# Editing an antibody Fv against a glutathione binding-like protein

The target is a glutathione binding-like protein from Chamaesiphon sp. VAR_48_metabat_403, possibly just one domain of it.

Target sequence: KLGDDGTLQDGYDLDRWMAFLTGDVHPAFCPFFMTARYSTDSSELTKQSIKEASYKLIDRVYQHLDRHLEGKDYVVGNRRTIADAYAFAMIRWGNSLPTGLVNYPNLDRFYHHWREDEGVKRAMEQQQIH

Starting Fv: VH: QVQLQESGPGLVAPSQSLSITCTVSGFSLEQYVDNWVRQPPGKGLEWLGMIGSKGNTYYNSALKSRLSISKDNSKSQVFLKMNSLHTDDTARYYCARIARPDRNYWGQGTTLTVSS VL: DIVLTQSPASLSASVGETVTITCRASGNIDYSLAWYQQKQGKSPQLLVYYTSKLADGVPSRFSGSGSGTQYSLKINSLQPDDFGSYYCQHMFITSTTFGGGTKLEIK

Structure prediction before any mutation:
């Protein structure tokens, strides 16, 4: 198996990382952004408690992704895939955390690396326009 | 180069309030998190709380009812207030950035003595 | 809230010896554990972060390891400059906690 240049292993790895991003990372942020959906009580104390619980979920998935990106510019292999755009978007959400990306140095590096990429910039513009 | 410098009253009587200022140079408070840590004489480090880049505050749960952290971005200052002082609040008080190795900076600390 | 328990609380050793300090967390902290050194009268200095990564300028005779709830700092071939206090630290998104400290004294 080859793993680094668009091989079958890279296709399997892409499916795995896309599943992690969409199935684990995105849902970890849901209680953080959509707090009211997780309680019948609208008090600020309850909302804060739900956000604090979300930090545990986010930290778990962010630590996993951070460890994976150590020394890497790409999520899968050594070339750009759709996983990089998804990872960037979900890492960008981390800037809304109380401490931002301070605890996740590889996520922080990845974010600053990819924010200058033209494909990423175009995707961000399309999302903001609509 | 980053510097953090604490300034405070030095000596305060019990039941009064403490106010310590941390003056930061070398970067913007709007980009970074600031922490307060204290160390009683001969004892260990105790985290007191922090203020995030967006102004959210979080406190050591054991001390939360007595603490308030705030900042003034335009003056590059972070403030720690503590009410209802006891003699066991005697300690060296530090402001610090303790998140990442390239952003881990501590002030020299300022000593508070609580004594009648 | 995570509680960190360091052991031993104090330790005497000679120059050239190898020592190990441990830090146990009350719950899984997934490698989010740092070690600080504090010399008498000085501010704490970061030695190790994310369990095993050395901060810039830290000699390779320091090493960190661990997983889950059990973490260690190992100091090979102690030097005179290594004596002082050591603290483990866990940082979470909204909180930080320190272990109780280990005082390392020259024998």
């Amino acid at each position: 198996k080859l793993g680094d240049d668009g091989t079958l292993q890279d296709g399997y790895d892409l499916d795995r990382w896309m599943a992690f991003l969409t199935g684990d990372v995105h849902p970890a942020f849901c209680p953080f952004f959509m707090t009211a959906r997780y309680s019948t009580d609208s008090s600020e104390l309850t909302k804060q408690s739900i956000k604090e619980a979300s930090y545990k979920l986010i930290d778990r998935v962010y630590q996993h992704l951070d460890r994976h990106l150590e020394g890497k510019d790409y999520v899968v292999g050594n070339r750009r895939t759709i996983a990089d755009a998804y990872a960037f978007a979900m890492i960008r959400w981390g800037n809304s955390l109380p401490t931002g990306l301070v605890n996740y140095p590889n996520l922080d590096r990845f974010y600053h690396h990819w924010r200058e990429d033209e494909g990423v910039k175009r995707a961000m513009e399309q999302q903001q326009i609509h | 180069q980053v510097q953090l410098q604490e300034s405070g009253p030095g000596l305060v009587a019990p039941s009064q309030s403490l106010s310590i200022t941390c003056t930061v140079s070398g970067f913007s408070l709007e980009q970074y998190v600031d922490n307060w840590v204290r160390q009683p004489p001969g004892k260990g480090l105790e985290w007191l709380g922090m203020i995030g880049s967006k102004g959210n505050t979080y406190y050591n749960s054991a001390l939360k009812s007595r603490l308030s952290i705030s900042k003034d971005n335009s003056k590059s200052q972070v403030f720690l207030k503590m009410n209802s002082l006891h003699t066991d609040d005697t300690a060296r008080y530090y402001c610090a950035r303790i998140a990442r190795p390239d952003r881990n900076y501590w002030g020299q600390g300022t000593t508070l003595t609580v004594s009648s | 809230d995570i509680v960190l328990t360091q052991s031993p609380a104090s330790l005497s050793a000679s120059v050239g010896e190898t020592v190990t300090i441990t830090c146990r967390a009350s719950g899984n902290i997934d490698y989010s554990l740092a070690w600080y050194q504090q010399k008498q009268g000085k501010s704490p200095q970061l030695l190790v972060y994310y369990t095993s990564k050395l901060a810039d300028g830290v000699p390779s005779r320091f090493s960190g390891s661990g997983s889950g709830t059990q973490y260690s700092l190992k100091i090979n071939s102690l030097q005179p400059d290594d004596f002082g206090s050591y603290y483990c630290q866990h940082m979470f998104i909204t909180s930080t906690t320190f272990g109780g400290g280990t005082k390392l004294e020259i024998k």

Every structure and binding outcome here is a computer prediction, with nothing measured in the lab.

## H:Y58F/L:D30G/L:Y50D

Checked in silico, H:Y58F/L:D30G/L:Y50D looks like a large binding upgrade and becomes the baseline. (H: and L: mark the binder's heavy and light chains, each numbered sequentially; target residues have no prefix.)

The starting Fv has no reliable placement on the target, but this variant does. H:Phe58 in CDR-H2 rests against Pro98, a natural partner for an aromatic ring, and L:Gly30 in CDR-L1 grazes Gln63. L:Asp50 in CDR-L2 sits near Asp66, where the like charges should repel. No single edit can be credited.

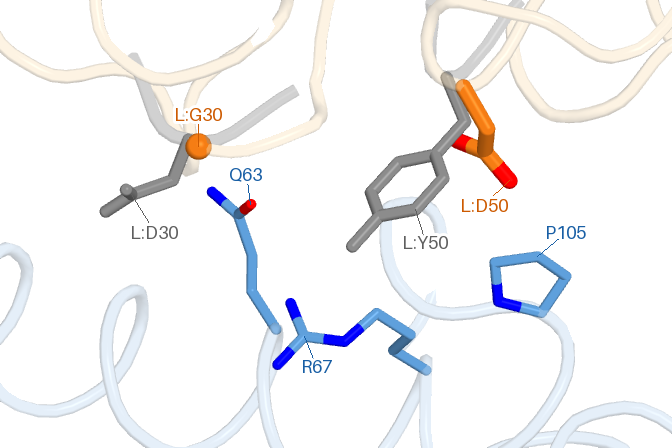
L:Y50D and L:D30G near Gln63, Arg67 and Pro105, with old side chains gray, new ones orange and target residues blue. Each close-up shows one of several predicted models, with close polar atoms joined by dashes; only those that persist from model to model count as bonds in the text.

## H:N56D/L:D50Y

Swapped into the baseline, H:N56D/L:D50Y boosts predicted binding, and both edits carry forward.

Restoring L:Tyr50 replaces the charge repulsion with a hydrogen bond to Asp66, which plausibly helps. H:Asp56 lies against Pro98 just as the asparagine did, and L:Ile93 picks up contact with Leu97.

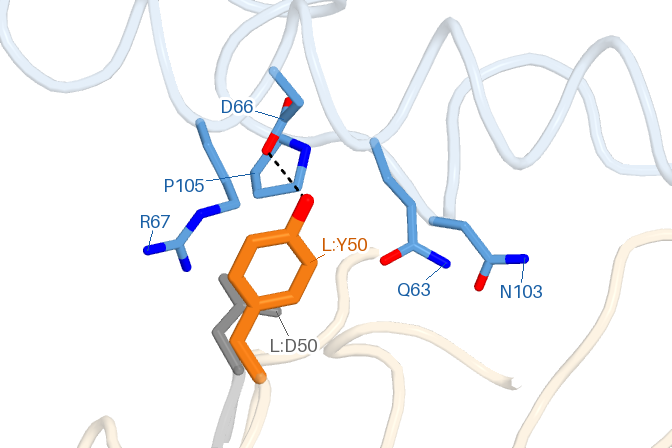
L:D50Y with Gln63, Asp66, Arg67, Asn103 and Pro105.

## H:R100Q/L:S32G

The predicted outcome of H:R100Q/L:S32G is a large loss of binding, so the baseline stands.

H:Arg100 in CDR-H3 lies against Pro105, while the shorter glutamine only brushes Val102. L:Gly32 trades serine's faint contact with Gln63 for an equally faint one with Asn103. H:Gln31 also loses its hydrogen bond to the Leu101 backbone, and H:Asp56 and H:Pro101 come away from Pro98 and Asn103. The grip on the target's Leu97–Tyr104 loop seems to loosen broadly.

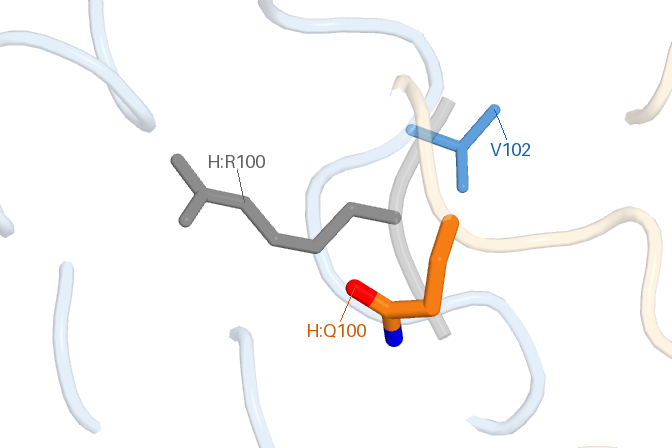
H:R100Q near Val102, with the old binder overlaid on the new pose.

## H:V33F/L:Y31E

The binder bearing H:V33F/L:Y31E is expected to stick less well than the baseline, and is set aside.

H:Phe33 in CDR-H1 covers Thr99 and Val102, as valine already does. L:Tyr31 leans on Arg67 and bonds to Gln63 through its backbone; glutamate holds neither, despite a charge that might suit arginine. A little new packing appears elsewhere, but H:Gln31 and H:Lys54 lose hydrogen bonds around Asn95 and Leu101.

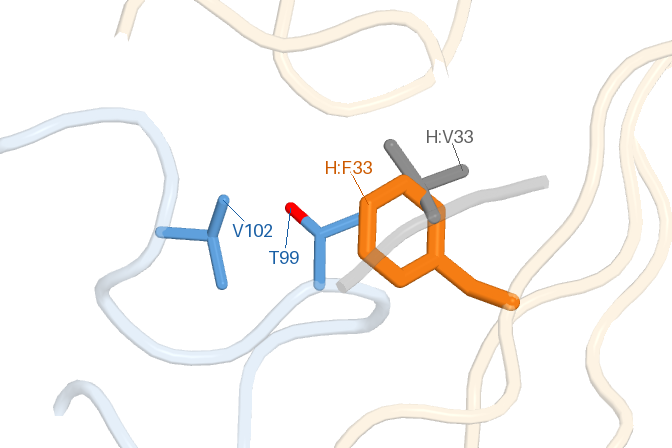
H:V33F beside Thr99 and Val102.

## H:Q31P/L:S32G

H:Q31P/L:S32G renders the binder less potent in the prediction, and neither edit is kept.

H:Gln31 in CDR-H1 nestles against Gly100 and Leu101, hydrogen bonding to Asn95 and the Leu101 backbone. Proline cannot donate a hydrogen bond and contacts only Val102. L:Gly32 skims Gln63 much as serine does, making the glutamine the likelier loss.

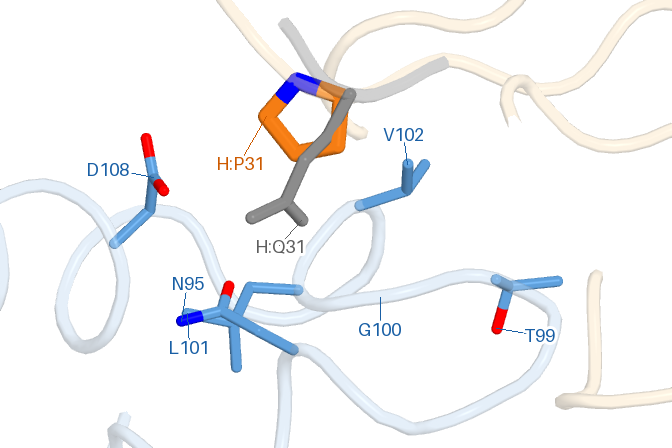
H:Q31P with Asn95, Thr99, Gly100, Leu101, Val102 and Asp108.

## H:E30R/L:Y31F/L:F92P

On computation, H:E30R/L:Y31F/L:F92P looks like a downgrade, leaving the baseline in place.

H:Arg30 gives up only glutamate's marginal contact with His112, and L:Phe31 preserves tyrosine's contacts. The bigger change is in CDR-L3, where L:Phe92 spreads across Tyr55, Lys56 and Asp59 on a target helix. Proline leaves that surface and just reaches Asn103, which probably explains the drop.

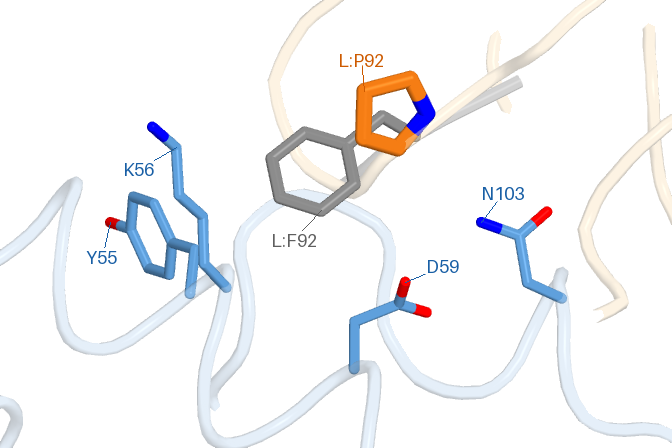
L:F92P with Tyr55, Lys56, Asp59 and Asn103.

## H:F58V/L:S32P

Introduced into the baseline, H:F58V/L:S32P severely impairs modelled binding and is dropped.

H:Val58 keeps phenylalanine's contact with Pro98 and adds Tyr55, while L:Pro32 drifts from Gln63 toward Asn103. The whole pose shifts: H:Val33 and H:Met50 move onto Pro98, but H:Gln31 and H:Lys54 lose hydrogen bonds to the target backbone. Either the smaller side chain or a proline-stiffened CDR-L1 could be responsible.

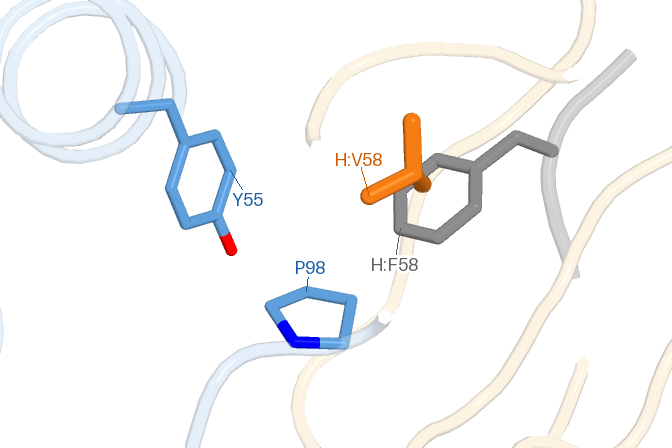
H:F58V beside Tyr55 and Pro98.

## H:G52D/H:I98G

For H:G52D/H:I98G, the computed result is much weaker engagement, and the baseline is unchanged.

H:Gly52 in CDR-H2 is scarcely in contact with Pro98, and aspartate presses against it. H:Gly98 in CDR-H3 stays as marginal to Val102 as isoleucine. H:Lys54 switches its hydrogen bond from the Asn95 backbone to that of Ser96, and H:Gln31 loses its bonds to Asn95 and Leu101. The aspartate may crowd the target loop, or the new glycine may slacken CDR-H3.

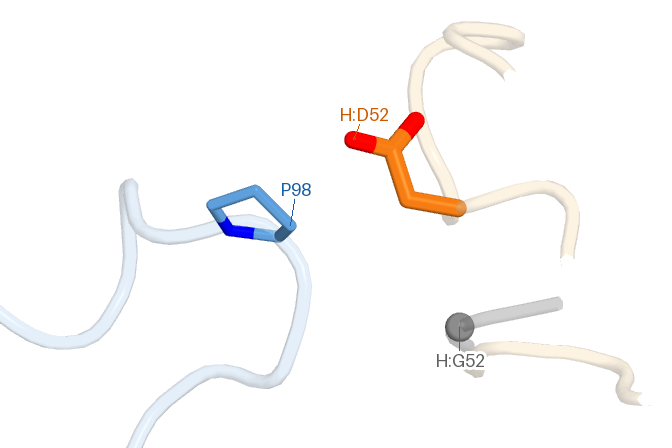
H:G52D next to Pro98.

## L:Y31H/L:Y50W/L:F92N

With L:Y31H/L:Y50W/L:F92N, the binder is predicted to hold on far worse than the baseline, so the edits are discarded.

The original residues contact Gln63 and Arg67 (L:Tyr31), Asp66 (L:Tyr50), and the patch around Tyr55 (L:Phe92). Changing all three light-chain CDRs together leaves no trustworthy pose, so there are no new contacts to interpret.

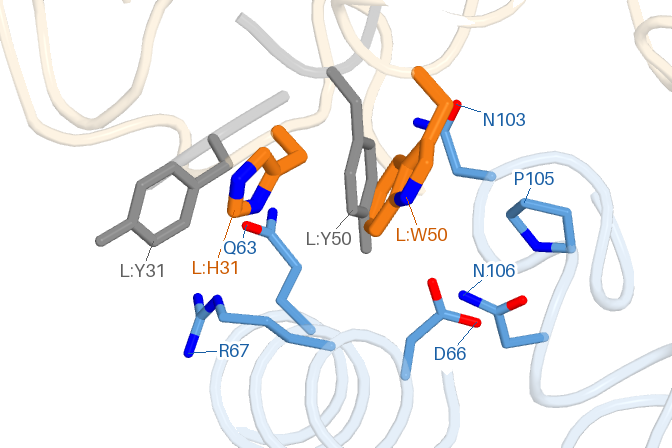
L:Y50W and L:Y31H with Gln63, Asp66, Arg67, Asn103, Pro105 and Asn106.

## L:Y50N/L:F92L

L:Y50N/L:F92L makes the Fv a weaker predicted binder and is not retained.

L:Asn50, much shorter than tyrosine, loses the Asp66 hydrogen bond and finds no lasting partner. L:Leu92 keeps Asp59 but lets go of Tyr55 and Lys56. Hydrophobicity alone may not substitute for a broad, flat ring here.

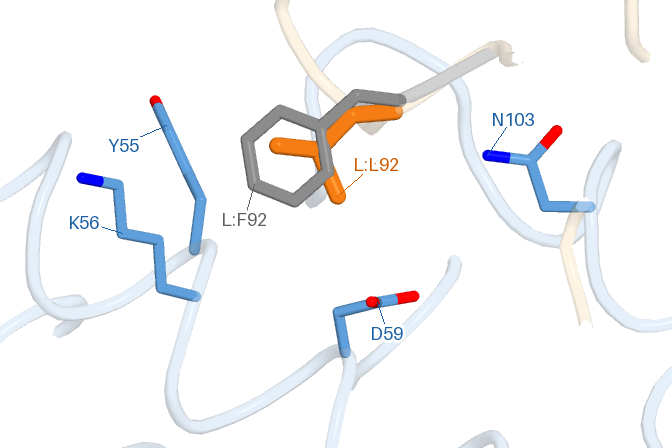
L:F92L with Tyr55, Lys56, Asp59 and Asn103.

## L:I93L/L:T94S

Evaluated computationally, L:I93L/L:T94S looks like a major downgrade, and the baseline stays.

L:Leu93 retains isoleucine's contacts with Tyr55 and Leu97 but misses Pro98. L:Ser94 meets Tyr55 as threonine does. H:Arg100 gains a salt bridge to Asp108, yet H:Gln31 loses its hydrogen bonds and H:Asp56 leaves Pro98. Both edits remove β-branching, which may help shape CDR-L3, though the local contacts hardly explain so large a drop.

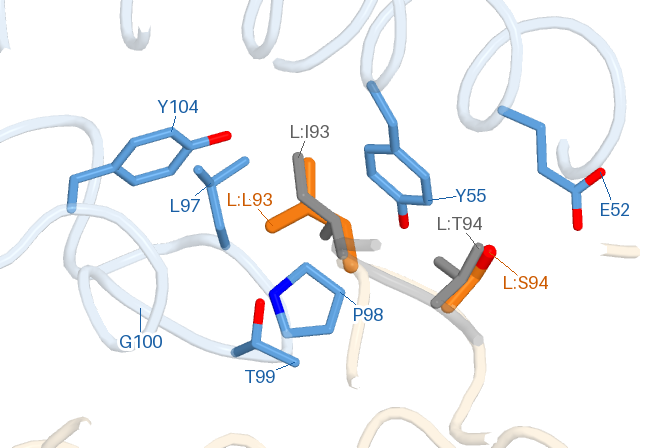
L:I93L and L:T94S with Glu52, Tyr55, Leu97, Pro98, Thr99, Gly100 and Tyr104.

## H:I98T/L:T96Y

Added to the baseline, H:I98T/L:T96Y strengthens predicted binding, and this variant becomes the new baseline.

L:Thr96 in CDR-L3 has no consistent target contact, whereas the longer tyrosine both lies against Asn103 and hydrogen bonds to it. H:Thr98, like isoleucine, only skirts Val102. The L:Phe92 backbone now bonds to Asn103 too, L:Ser32 bonds to Gln63, and H:Gln31 exchanges its Asn95 bond for packing on Val102. The contacts point to the tyrosine, although it is never tested alone.

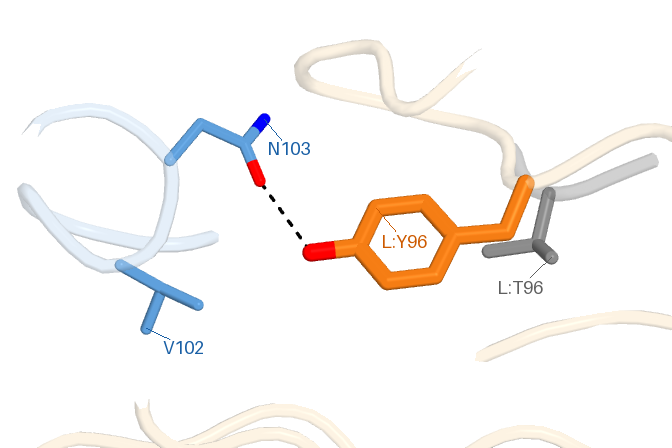
L:T96Y beside Val102 and Asn103.

## H:A99L/L:Y31F

The modelled outcome of H:A99L/L:Y31F is essentially no change in binding, so the baseline is kept.

H:Leu99 in CDR-H3 makes no more of Val102 than alanine does. L:Phe31 loses the hydrogen bond that tyrosine now makes to Arg67, but keeps the packing there and the backbone bond to Gln63. H:Arg100 gains contact with Pro105. At L:31, the ring appears to matter more than its hydroxyl.

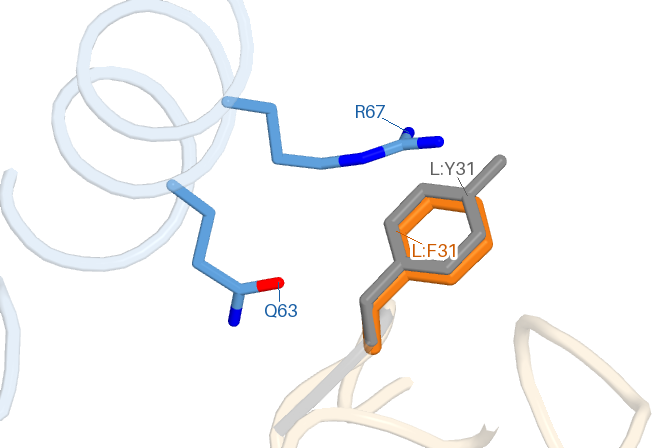
L:Y31F with Gln63 and Arg67.

## H:F58W/L:F92R

The binder carrying H:F58W/L:F92R is predicted to grip less tightly than the baseline, and goes no further.

H:Trp58 sits on Pro98 as phenylalanine does. L:Arg92 keeps the backbone bond to Asn103 but abandons Tyr55, Lys56 and Asp59, forming no salt bridge with that aspartate. The Fv repositions, bringing H:Arg100 onto Asp108 and His112 and pulling H:Gln31 off Leu101 and Val102. Losing the L:92 ring is again a plausible cause.

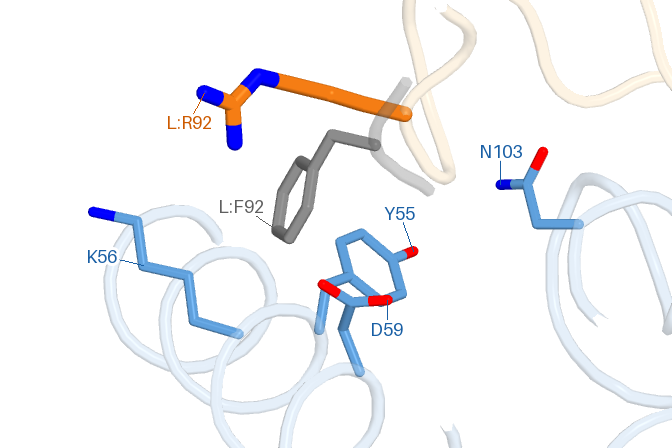
L:F92R with Tyr55, Lys56, Asp59 and Asn103.

## H:D56Y/L:Y50D

H:D56Y/L:Y50D leaves the binder about equally potent by prediction, and the baseline holds.

H:Tyr56 takes over aspartate's contact with Pro98. L:Asp50 surrenders all of tyrosine's contacts, with Asp66, Arg67 and the Asn103 backbone. However, L:Tyr31 now hydrogen bonds to Asp66 and engages Gln63 more fully. That, or the new ring on Pro98, may compensate, so L:Tyr50 looks replaceable in this setting.

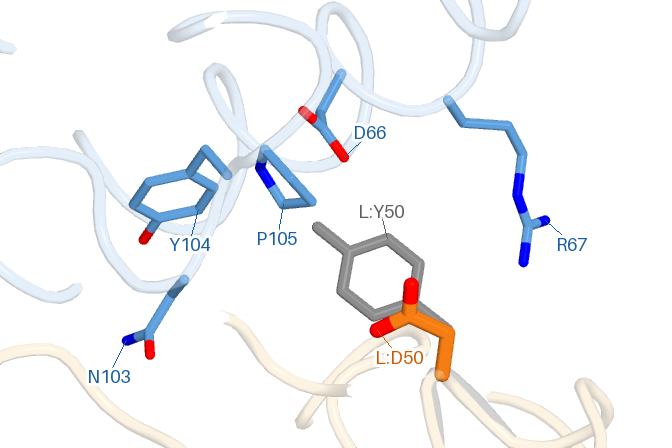
L:Y50D with Asp66, Arg67, Asn103, Tyr104 and Pro105.

## H:P101Y/L:S32N/L:F92D

Assessed in silico, H:P101Y/L:S32N/L:F92D looks like a steep downgrade and is not adopted.

H:Pro101 in CDR-H3 fits against Asn103 and Pro105; tyrosine keeps Pro105 but swaps Asn103 for Arg109. L:Asn32 touches Gln63 without serine's hydrogen bond. L:Asp92 leaves the helix, perhaps repelled by Asp59, and loses the backbone bond to Asn103. H:Gln31 regains Asn95 but slips off Leu101 and Val102, and the L:Ile93 backbone releases Thr99.

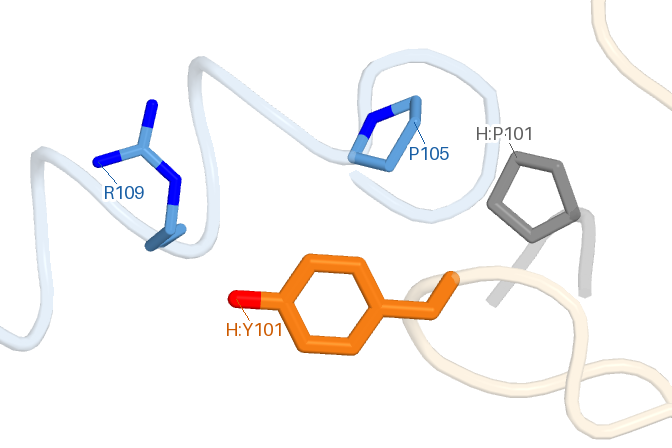
H:P101Y near Pro105 and Arg109, with the old binder overlaid on the new pose.

## The resulting design

The best design is the baseline established by H:I98T/L:T96Y. It differs from the start by H:N56D/H:Y58F/H:I98T/L:D30G/L:T96Y, with L:50 back to its original tyrosine. Its interface is confidently modelled, and its predicted binding is far better than the starting Fv's.

Final Fv: VH: QVQLQESGPGLVAPSQSLSITCTVSGFSLEQYVDNWVRQPPGKGLEWLGMIGSKGDTFYNSALKSRLSISKDNSKSQVFLKMNSLHTDDTARYYCARTARPDRNYWGQGTTLTVSS VL: DIVLTQSPASLSASVGETVTITCRASGNIGYSLAWYQQKQGKSPQLLVYYTSKLADGVPSRFSGSGSGTQYSLKINSLQPDDFGSYYCQHMFITSYTFGGGTKLEIK

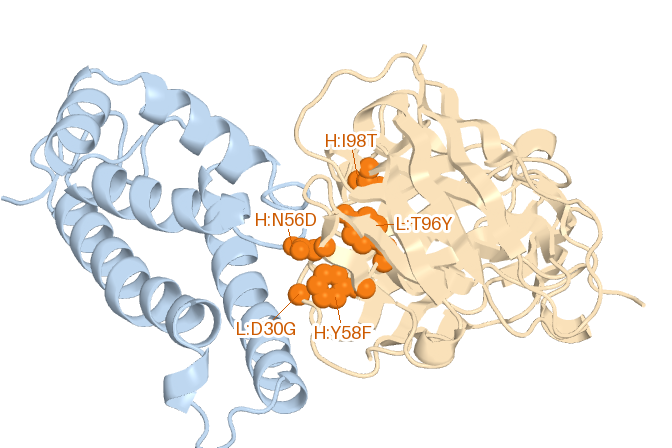
The whole final complex, with the target pale blue, the binder pale orange and side chains that differ from the start as orange spheres.

## What this target wants

The predictions favor a binder that holds both the Leu97–Tyr104 loop and the helix carrying Tyr55 through Arg67. Because edits always come in groups, individual preferences remain inferences.

On the loop, they favor hydrophobic cover for Pro98 from H:Phe58 and the β-branched L:Ile93, with a compact H:Val33 against Thr99. Hydrogen bond donors suit the exposed backbone: H:Gln31 at Leu101, and H:Lys54 at Asn95 and Leu97. Asn103 is well served by L:Tyr96, which offers both a ring and a hydroxyl, alongside the small H:Pro101.

On the helix, they favor aromatic rings. L:Phe92 covers Tyr55, Lys56 and Asp59, and every variant replacing it fares worse. Arg67 accepts tyrosine or phenylalanine at L:31, and Asp66 pairs with a tyrosine hydroxyl, from L:50 or alternatively L:31. The small, polar L:Ser32 suits Gln63, while L:Lys53 forms a salt bridge with nearby Glu70.

The predictions argue against removing the rings at L:31 or L:92, replacing L:Ser32, or making even conservative swaps at L:93 and L:94 together. Above all, they caution against pulling H:Gln31 away from Leu101, a recurring feature of the weaker variants that new contacts elsewhere never offset.